# Designing a minibinder against a PaaI family thioesterase

A phenylalanine on an accessible strand of this PaaI family thioesterase offers a binder two things at once: a backbone to pair with and an aromatic ring to lean on. Beside it runs a helix lined with valines, threonines and an isoleucine.

Target sequence: MVTERLHQPTGLTHGGVFATVVETVASIGATVWLGERARSVAGSRAPSDGSDGDETAVGVSNHTDFLRGVRSGELTFEATPLQQGRTLQTWVVDVTDENGRRVAHGKVKLANISLP

Starting binder, 72 residues: EYEYEDENGRPKLIVDGDTIRFKMSLDELKNLAKEVEEEEDEDEFELLLKFKKKIFNILMKLLKGIKKQKNQ

In silico complex, binder last:
């Protein structure tokens, strides 16, 4: 019924931007972990940039709650794993403003996939 | 704990154990969104994909900086 209201004149929504960054940071964290797992067999000690193995983590679901408005300043997206399995990972991302107040909170499920 | 930042001090990425912290100002995020909207795409889904690519590229650049510092 409200599908026409999905066409906004301004393009990107504020919520869409925040949710996209939440998912991307989680994906990076998940991919770093996959690379570190692969490198631990090789004995490397440097943090992975995700290129050491042939796996990456892609988002499957993203639940981001928006908790407080922000008008300016630095945002911190802090991603921490809840579960890191063979095929799936779950990460939480807390978004805070420069006063430490929570702006958003996301829970992201990712699939570990192999690339040829 | 490993960290890397752009030459202006932001954006910044911190890797601390299993935790990833990404720091970026709201103004920088708004500027990236404007860059994407100026590409004349009207489909919000396509605009979000382009925005995602820009954020991913920033994060990968910061990660590569961390790796380079560790290898020095």
């Amino acid at each position: 019924m409200v599908t026409e209201r999905l066409h906004q004149p301004t393009g990107l929504t504020h919520g869409g931007v925040f949710a996209t960054v939440v998912e991307t940071v989680a994906s990076i964290g998940a991919t770093v972990w996959l690379g570190e797992r692969a490198r631990s067999v090789a004995g490397s000690r440097a943090p992975s940039d995700g290129s050491d193995g042939d796996e990456t983590a892609v988002g499957v679901s993203n639940h981001t709650d928006f908790l407080r408005g922000v008008r300016s300043g630095e945002l911190t997206f802090e991603a921490t794993p809840l579960q890191q399995g063979r095929t799936l990972q779950t990460w939480v991302v807390d978004v805070t403003d420069e006063n430490g107040r929570r702006v958003a909170h996301g829970k992201v499920k990712l699939a570990n996939i192999s690339l040829p | 704990e490993y960290e890397y930042e752009d030459e202006n001090g932001r954006p910044k990425l911190i890797v601390d154990g299993d935790t990833i912290r990404f720091k970026m100002s709201l103004d920088e995020l708004k500027n990236l969104a404007k860059e994407v909207e100026e590409e004349e795409d009207e489909d919000e889904f396509e605009l979000l994909l382009k925005f995602k690519k820009k954020i991913f590229n920033i994060l990968m650049k910061l990660l590569k900086g961390i790796k380079k510092q560790k290898n020095q």

The binder lays its third strand along that strand and its second helix along that helix. All structures and binding changes here come from computation, and none is measured. Mutated residues always belong to the binder, and the partners they touch to the target. The baseline is the best design so far.

## 1. Positions 33, 51 and 52

The first variant puts valine in place of Ala33, leucine in place of Phe51 and histidine in place of Lys52. Ala33 grazes target Leu12 and Val17, Phe51 lies against the target helix, and Lys52 forms a salt bridge with Glu23.

Under these mutations, predicted affinity goes up, and all three carry forward. Val33 now rests on Leu12 and Val17, Leu51 covers less surface, and His52 hydrogen-bonds to target Thr24. Binder Tyr2 also reaches the target's Arg45 loop. The new contacts may outweigh the lost salt bridge, though no mutation can be credited alone.

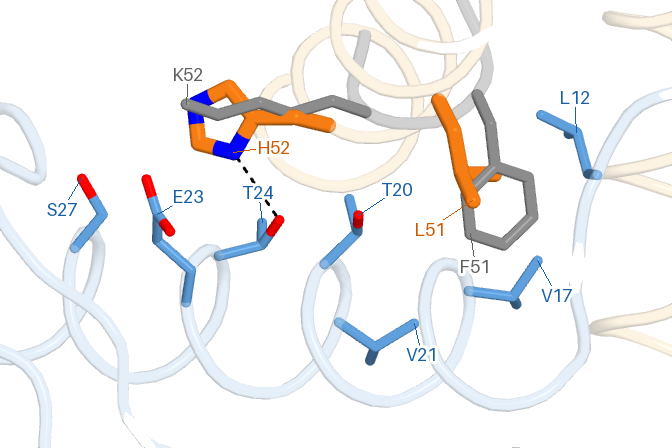
Leucine in place of Phe51 and histidine in place of Lys52 near target Val17, Thr20 and Thr24, with old side chains gray, new ones orange and target residues blue. These views use one predicted model apiece and draw its polar contacts as dashes; the text goes by what most predictions agree on, which may be fewer bonds.

## 2. Positions 10, 23, 44 and 56

Next come asparagine in place of Arg10, alanine in place of Lys23, valine in place of Glu44 and threonine in place of Phe56. Both basic residues pair with target Glu74, Glu44 hydrogen-bonds to Thr13, and Phe56 covers Thr24, Ser27 and Ile28.

This variant is predicted to bind less avidly than the baseline. Both salt bridges and the Thr13 bond disappear, and Thr56 hardly reaches the helix, so the cost is probably shared.

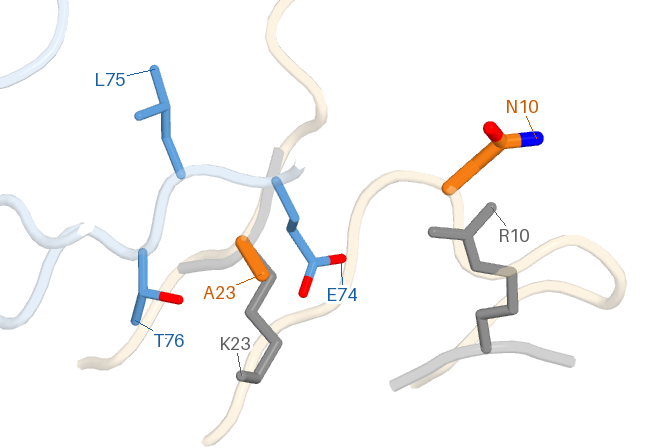
Alanine in place of Lys23 and asparagine in place of Arg10, near target Glu74 and Thr76.

## 3. Positions 21, 22 and 64

Here we have tyrosine in place of Arg21, tryptophan in place of Phe22 and tyrosine in place of Lys64. Arg21 pairs with target Glu78, Phe22 touches Val25 and Phe77, and Lys64 bonds to the Asp49 backbone.

Modelled binding comes out weaker. Tyr21 trades the salt bridge for a hydrogen bond, and Tyr64 leaves Asp49. Trp22 adds target Val21, apparently without compensating.

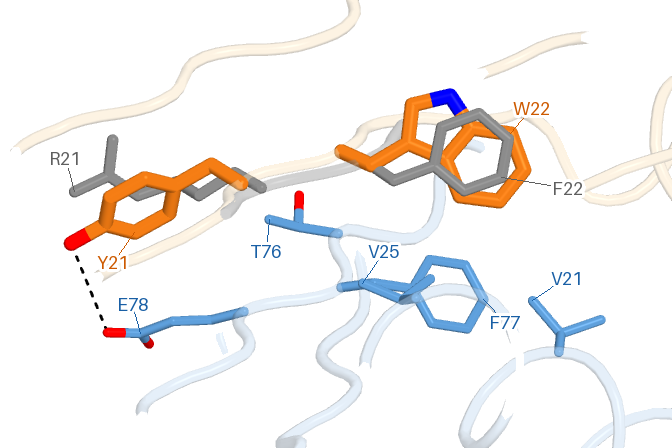
Tryptophan in place of Phe22 and tyrosine in place of Arg21, near target Val25, Phe77 and Glu78.

## 4. Positions 47, 59 and 67

This variant has isoleucine in place of Leu47, glutamine in place of Leu59 and arginine in place of Lys67. The originals touch target Leu12, Ile28 and Ala46, respectively.

Predicted binding worsens sharply. Ile47 and Gln59 keep their partners, while Arg67 and binder Tyr2 lose the Arg45 loop. A plausible cause is glutamine's amide among nonpolar neighbors: a contact can persist while its chemistry turns unfavorable.

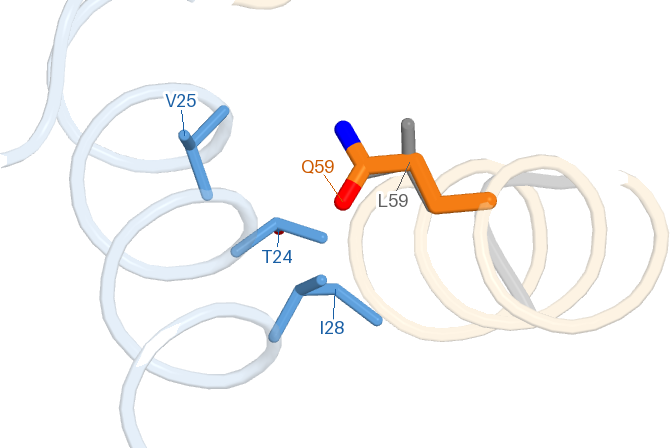
Glutamine in place of Leu59, near target Thr24, Val25 and Ile28.

## 5. Positions 1, 18, 26 and 27

Now take glutamine in place of Glu1, proline in place of Asp18, phenylalanine in place of Leu26 and glutamate in place of Asp27. Asp18 touches target Pro81, Leu26 meets Leu6 and the loop from Val70 to Ser72, and the others lack steady partners.

Put simply, this binder is expected to stick more tightly, and it becomes the baseline. Phe26 keeps the loop and adds target His14, Phe18 and Leu75, while Pro18 stays against Pro81. Fuller packing and a stiffer binder loop could both contribute.

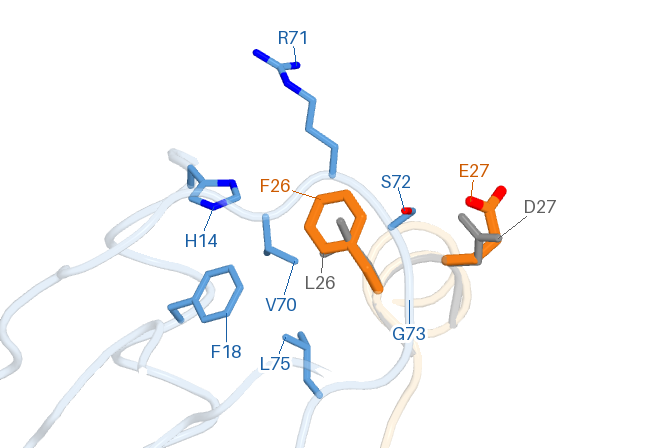
Phenylalanine in place of Leu26 and glutamate in place of Asp27, near target His14, Phe18 and Leu75.

## 6. Positions 26, 45 and 52

The mutations are leucine in place of Phe26, tyrosine in place of Phe45 and arginine in place of His52. Phe26 occupies the pocket just described, Phe45 has no regular partner, and His52 bonds to target Thr24.

Predicted affinity holds steady, and the baseline stays. Leu26 keeps only the loop, and Arg52 moves to target Thr20. New packing by binder Leu29 and Leu59 may compensate, but the ring at 26 appears dispensable here.

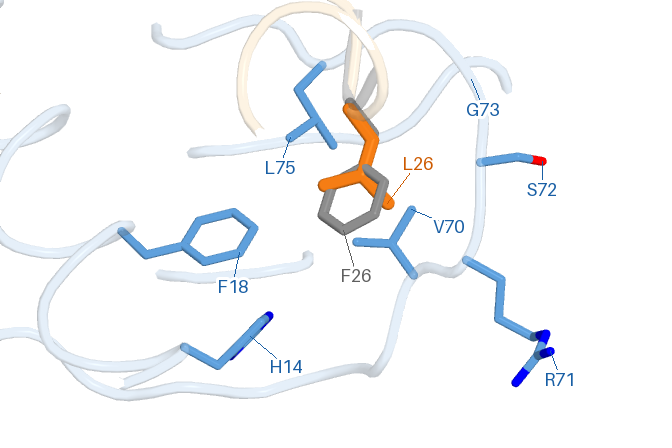
Leucine in place of Phe26, near target His14, Phe18 and Val70.

## 7. Positions 18, 56 and 63

This variant carries glycine in place of Pro18 and glutamine in place of both Phe56 and Leu63. Pro18 touches target Pro81, Phe56 the helix around Ile28, and Leu63 Val32 and Asp49.

It is predicted to bind far less avidly. All three replacements merely brush the target. Loosening several nonpolar contacts together, with a more flexible loop, probably costs more than any one change.

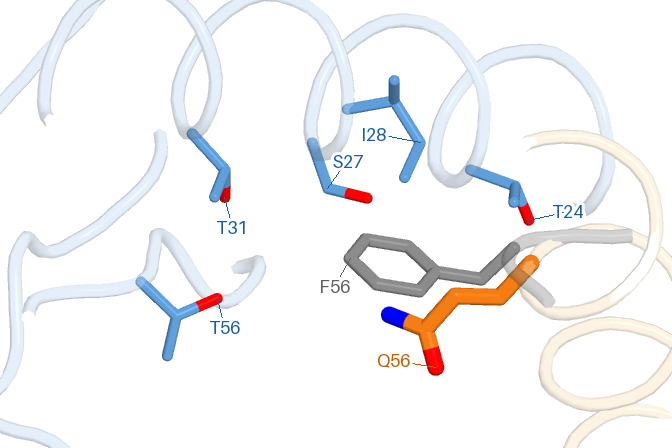
Glutamine in place of Phe56, near target Thr24, Ser27 and Ile28.

## 8. Positions 26, 48 and 59

Consider alanine in place of Phe26, isoleucine in place of Leu48 and phenylalanine in place of Leu59. Phe26 fills its pocket, Leu48 touches target Leu12, Gly16 and Val17, and Leu59 meets Ile28.

Computed binding comes out weaker. Ala26 retains only target Ser72 and the backbone bond to Gly73, Ile48 shifts to Thr20, and Phe59 adds Val25. The emptied pocket and a looser hold on Leu12 are likely costs.

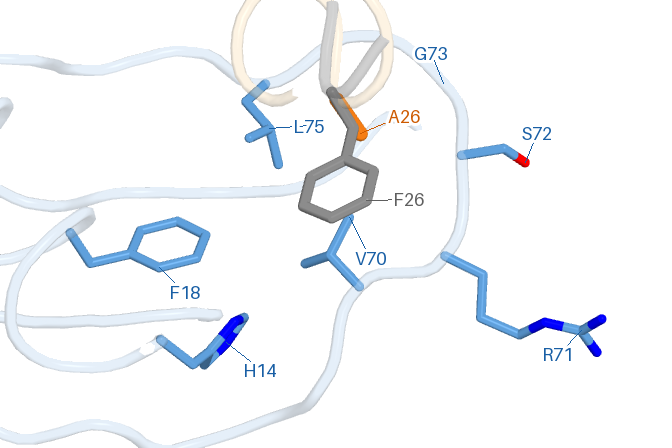
Alanine in place of Phe26, near target Phe18, Ser72 and Gly73.

## 9. Positions 26, 29, 56 and 63

Here are tryptophan in place of Phe26, valine in place of Leu29, leucine in place of Phe56 and tyrosine in place of Leu63. The first two originals share target Phe18, while the others meet the helix around Ile28 and Val32.

Predicted binding holds, leaving the baseline unchanged. Trp26 keeps the pocket contacts, Leu56 and Tyr63 stay on the helix, and Val29 makes only glancing contact. These sites seem to accept hydrophobic side chains of several shapes.

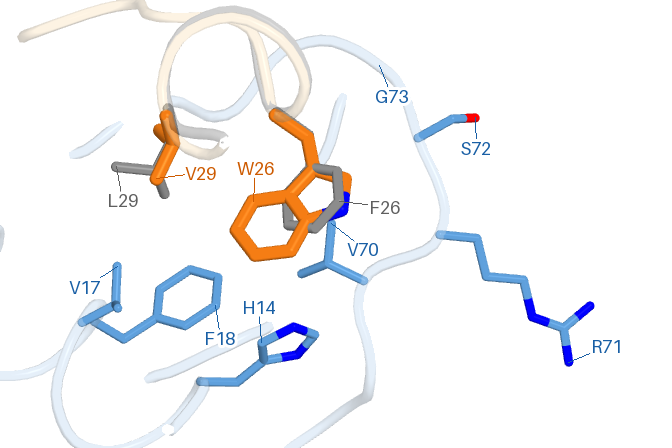
Tryptophan in place of Phe26 and valine in place of Leu29, near target His14, Val17 and Phe18.

## 10. Positions 2, 44 and 47

This variant puts phenylalanine in place of Tyr2, aspartate in place of Glu44 and isoleucine in place of Leu47. Tyr2 hydrogen-bonds to the target's Arg45 backbone, Glu44 bonds to Thr13, and Leu47 touches Leu12.

Put simply, the binder is expected to stick less tightly. None of the replacements keeps a steady contact. Even conservative mutations can remove a hydroxyl, shorten a reach or move a branch, which may explain the loss.

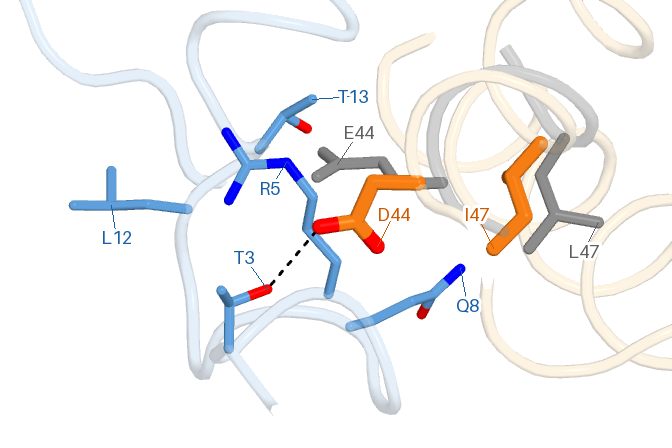
Aspartate in place of Glu44 and isoleucine in place of Leu47, near target Leu12 and Thr13.

## 11. Positions 15, 19, 36 and 48

Next are isoleucine in place of Val15, glutamate in place of Thr19, threonine in place of Val36 and asparagine in place of Leu48. Val15 touches target Pro47, Thr19 touches Glu78, and the other two border Leu12.

Predicted affinity goes down. Glu19 sets a negative charge beside Glu78, whose salt bridge with binder Arg21 disappears, suggesting repulsion. Asn48 also keeps only target Gly16.

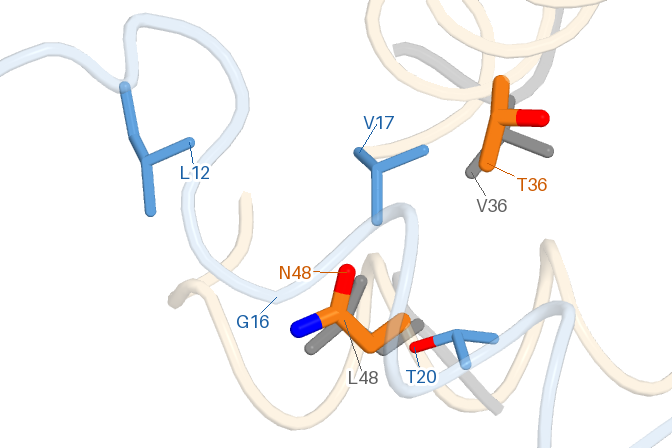
Asparagine in place of Leu48 and threonine in place of Val36, near target Leu12, Gly16 and Val17.

## 12. Positions 22, 47 and 63

The mutations are tyrosine in place of Phe22, histidine in place of Leu47 and phenylalanine in place of Leu63. The originals rest on target Val25 and Phe77, on Leu12, and on Val32 and Asp49, respectively.

This variant is predicted to bind less avidly. Phe63 loses Asp49 and binder Tyr2 loses its loop, but most contacts persist and explain little. Polar groups at 22 and 47 may suit their nonpolar surroundings poorly.

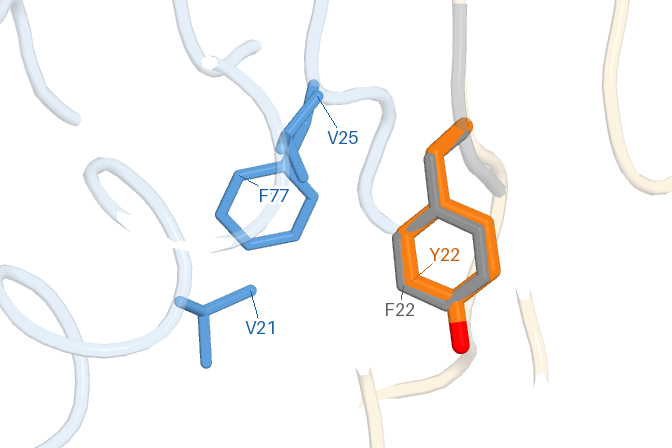
Tyrosine in place of Phe22, near target Val21, Val25 and Phe77.

## 13. Positions 21, 29, 60 and 64

Now come asparagine in place of Arg21, isoleucine in place of Leu29, arginine in place of Met60 and aspartate in place of Lys64. Their target partners include Glu78, Phe18, Ile28 and Asp49, in that order.

Modelled binding comes out weaker. Asn21 loses the salt bridge, Ile29 moves to target Phe77, Arg60 brings charge against Ile28, and Asp64 disengages. Removing positive charges beside target acids probably contributes.

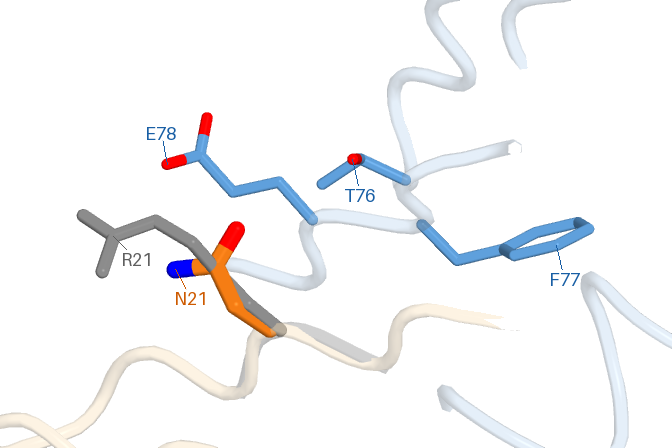
Asparagine in place of Arg21, near target Thr76 and Glu78.

## 14. Positions 23, 37, 48 and 56

This variant has isoleucine in place of Lys23, aspartate in place of Glu37, glutamate in place of Leu48 and glutamine in place of Phe56. Lys23 touches target Glu74, Glu37 and Leu48 share Leu12, and Phe56 covers the helix.

Predicted binding holds, and the baseline stays. Asp37 and Gln56 make faint contact, and Glu48 keeps only Leu12. Ile23 adds target Thr76 and some packing appears elsewhere, but the contacts do not fully explain this tolerance.

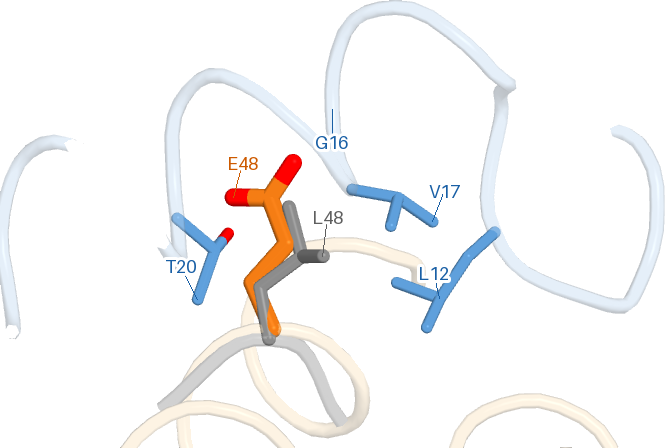
Glutamate in place of Leu48, near target Leu12, Gly16 and Val17.

## 15. Positions 20, 23, 37 and 63

Take leucine in place of Ile20, valine in place of Lys23, glutamine in place of Glu37 and phenylalanine in place of Leu63. Their target partners include Gly29, Glu74, Leu12 and Val32, respectively.

Put simply, the binder is expected to stick as before, and nothing carries forward. Leu20 adds target Trp91, Val23 meets Thr76, and Phe63 keeps Val32. Preserved nonpolar packing may suffice, even though binder Tyr2 loses its loop contacts.

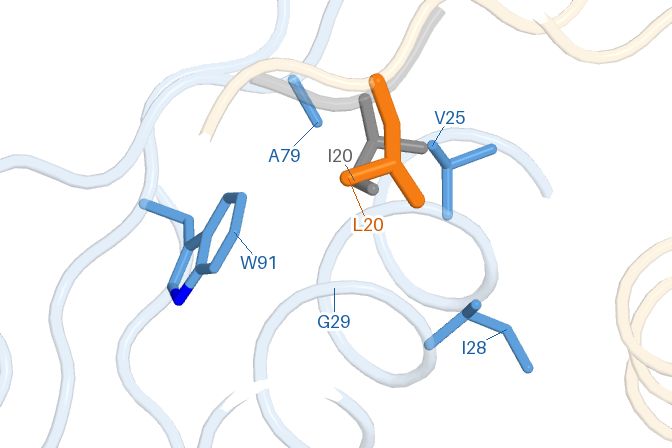
Leucine in place of Ile20, near target Gly29, Ala79 and Trp91.

## 16. Positions 22, 36 and 52

Here we have tryptophan in place of Phe22, methionine in place of Val36 and glutamine in place of His52. Phe22 touches target Val25 and Phe77, Val36 skims Leu12, and His52 bonds to Thr24.

Predicted affinity goes down. Trp22 keeps its backbone bond but trades packing against Phe77 for target Val21, Met36 finds no partner, and Gln52 bonds to Glu23. The larger ring may fit less well.

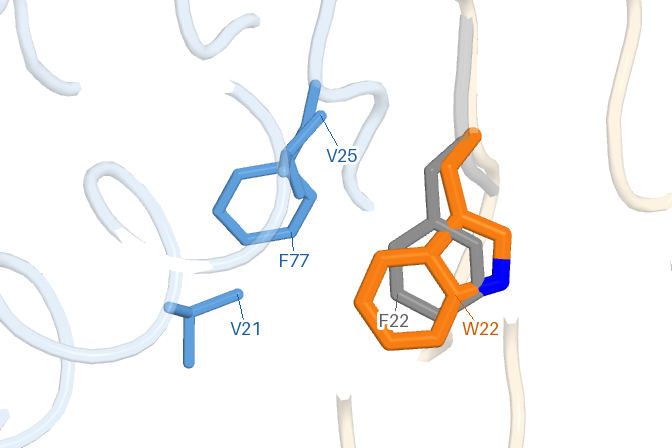
Tryptophan in place of Phe22, near target Val21, Val25 and Phe77.

## 17. Positions 20, 26, 55 and 64

This variant puts asparagine in place of Ile20, valine in place of Phe26, glutamine in place of Ile55 and isoleucine in place of Lys64. The originals meet target Gly29, the Phe18 pocket, Val21 with Thr24, and Asp49, respectively.

It is predicted to bind far less avidly. The binder shifts on the target: Asn20 loses Gly29, Val26 loses His14 and Phe18, Gln55 loses Val21, and Ile64 lets go. Making two nonpolar anchors polar while shrinking another plausibly unseats it.

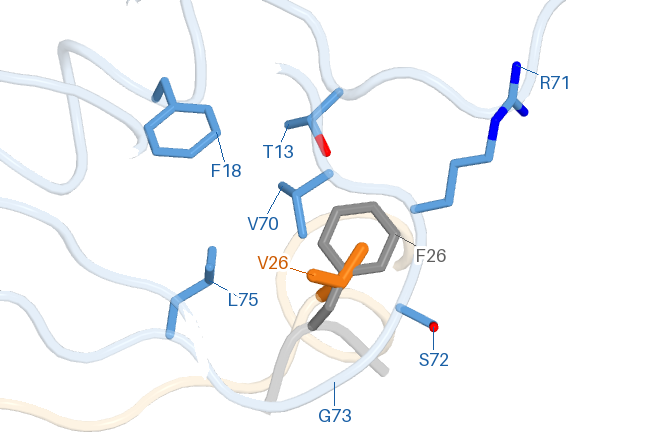
Valine in place of Phe26, near target Phe18, Val70 and Leu75.

## 18. Positions 15, 22, 36 and 48

Consider serine in place of Val15, tyrosine in place of Phe22, isoleucine in place of Val36 and phenylalanine in place of Leu48. Val15 touches target Pro47, Phe22 meets Val25 and Phe77, and the others border Leu12.

Computed binding worsens. Ser15 loses Pro47, and neither Ile36 nor Phe48 holds Leu12. Tyr22 keeps its contacts, though its hydroxyl may again be costly to bury.

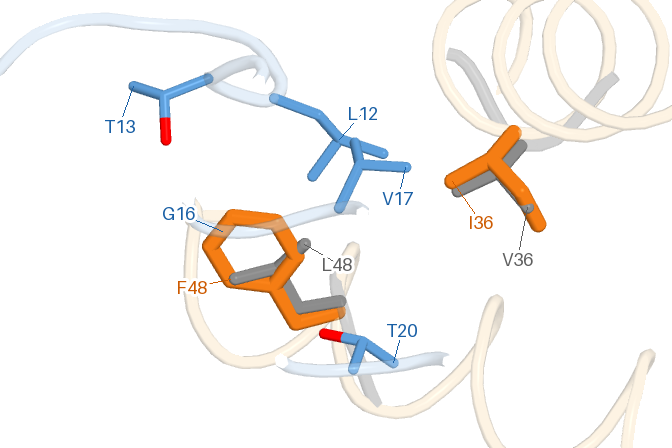
Phenylalanine in place of Leu48 and isoleucine in place of Val36, near target Leu12, Gly16 and Val17.

## 19. Positions 20, 56 and 64

The mutations are serine in place of Ile20, tryptophan in place of Phe56 and leucine in place of Lys64. The originals touch target Gly29, the helix around Ile28, and Asp49, respectively.

Predicted binding comes out weaker. Trp56 preserves the helix contacts, but Ser20 keeps only its backbone bond to target Ala79, and Leu64 loses Asp49. Those losses are the likelier explanation.

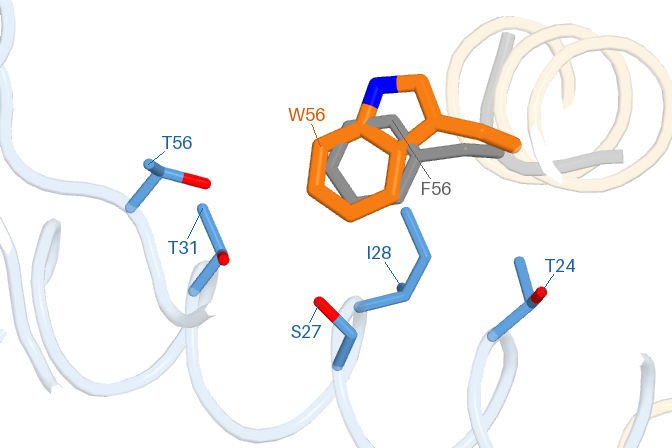
Tryptophan in place of Phe56, near target Thr24, Ser27 and Ile28.

## What this target wants

The best predicted design is variant 5: QYEYEDENGRPKLIVDGPTIRFKMSFEELKNLVKEVEEEEDEDEFELLLKLHKKIFNILMKLLKGIKKQKNQ

It combines Val33, Leu51 and His52 from variant 1 with Gln1, Pro18, Phe26 and Glu27.

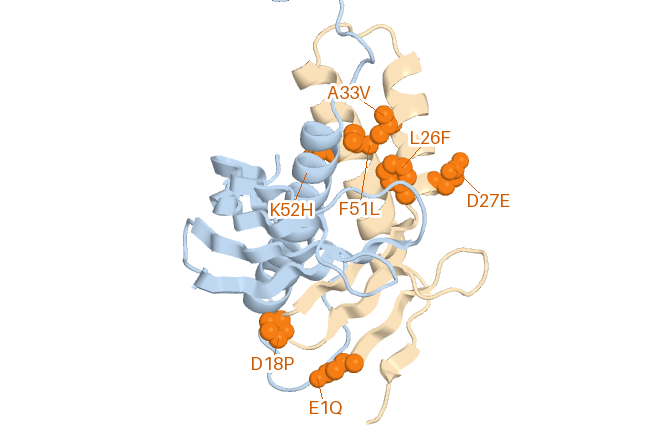
The final complex, with the target pale blue, the binder pale orange and side chains that differ from the start as orange spheres.

The predictions favor backbone bonds from binder positions 20, 22, 24 and 26 to target Ala79, Phe77, Leu75 and Gly73. Since mutations always come in groups, side-chain preferences are inferences: isoleucine or leucine at 20, phenylalanine at 22, and leucine or an aromatic ring at 26.

Along the target helix, the predictions favor nonpolar residues at binder positions 55, 59 and 63, with leucine at 47 against nearby target Leu12. They also favor keeping binder Arg21, Glu44 and Lys64 opposite target Glu78, Thr13 and Asp49. Binder positions 23 and 37 look more forgiving, while 48 and 56 give mixed results.

The changes to avoid in the binder, on these predictions, are polar residues at 20, 55, 59 or 63, tyrosine or tryptophan at 22, small side chains at 26, and an acid at 19 beside the target's Glu78.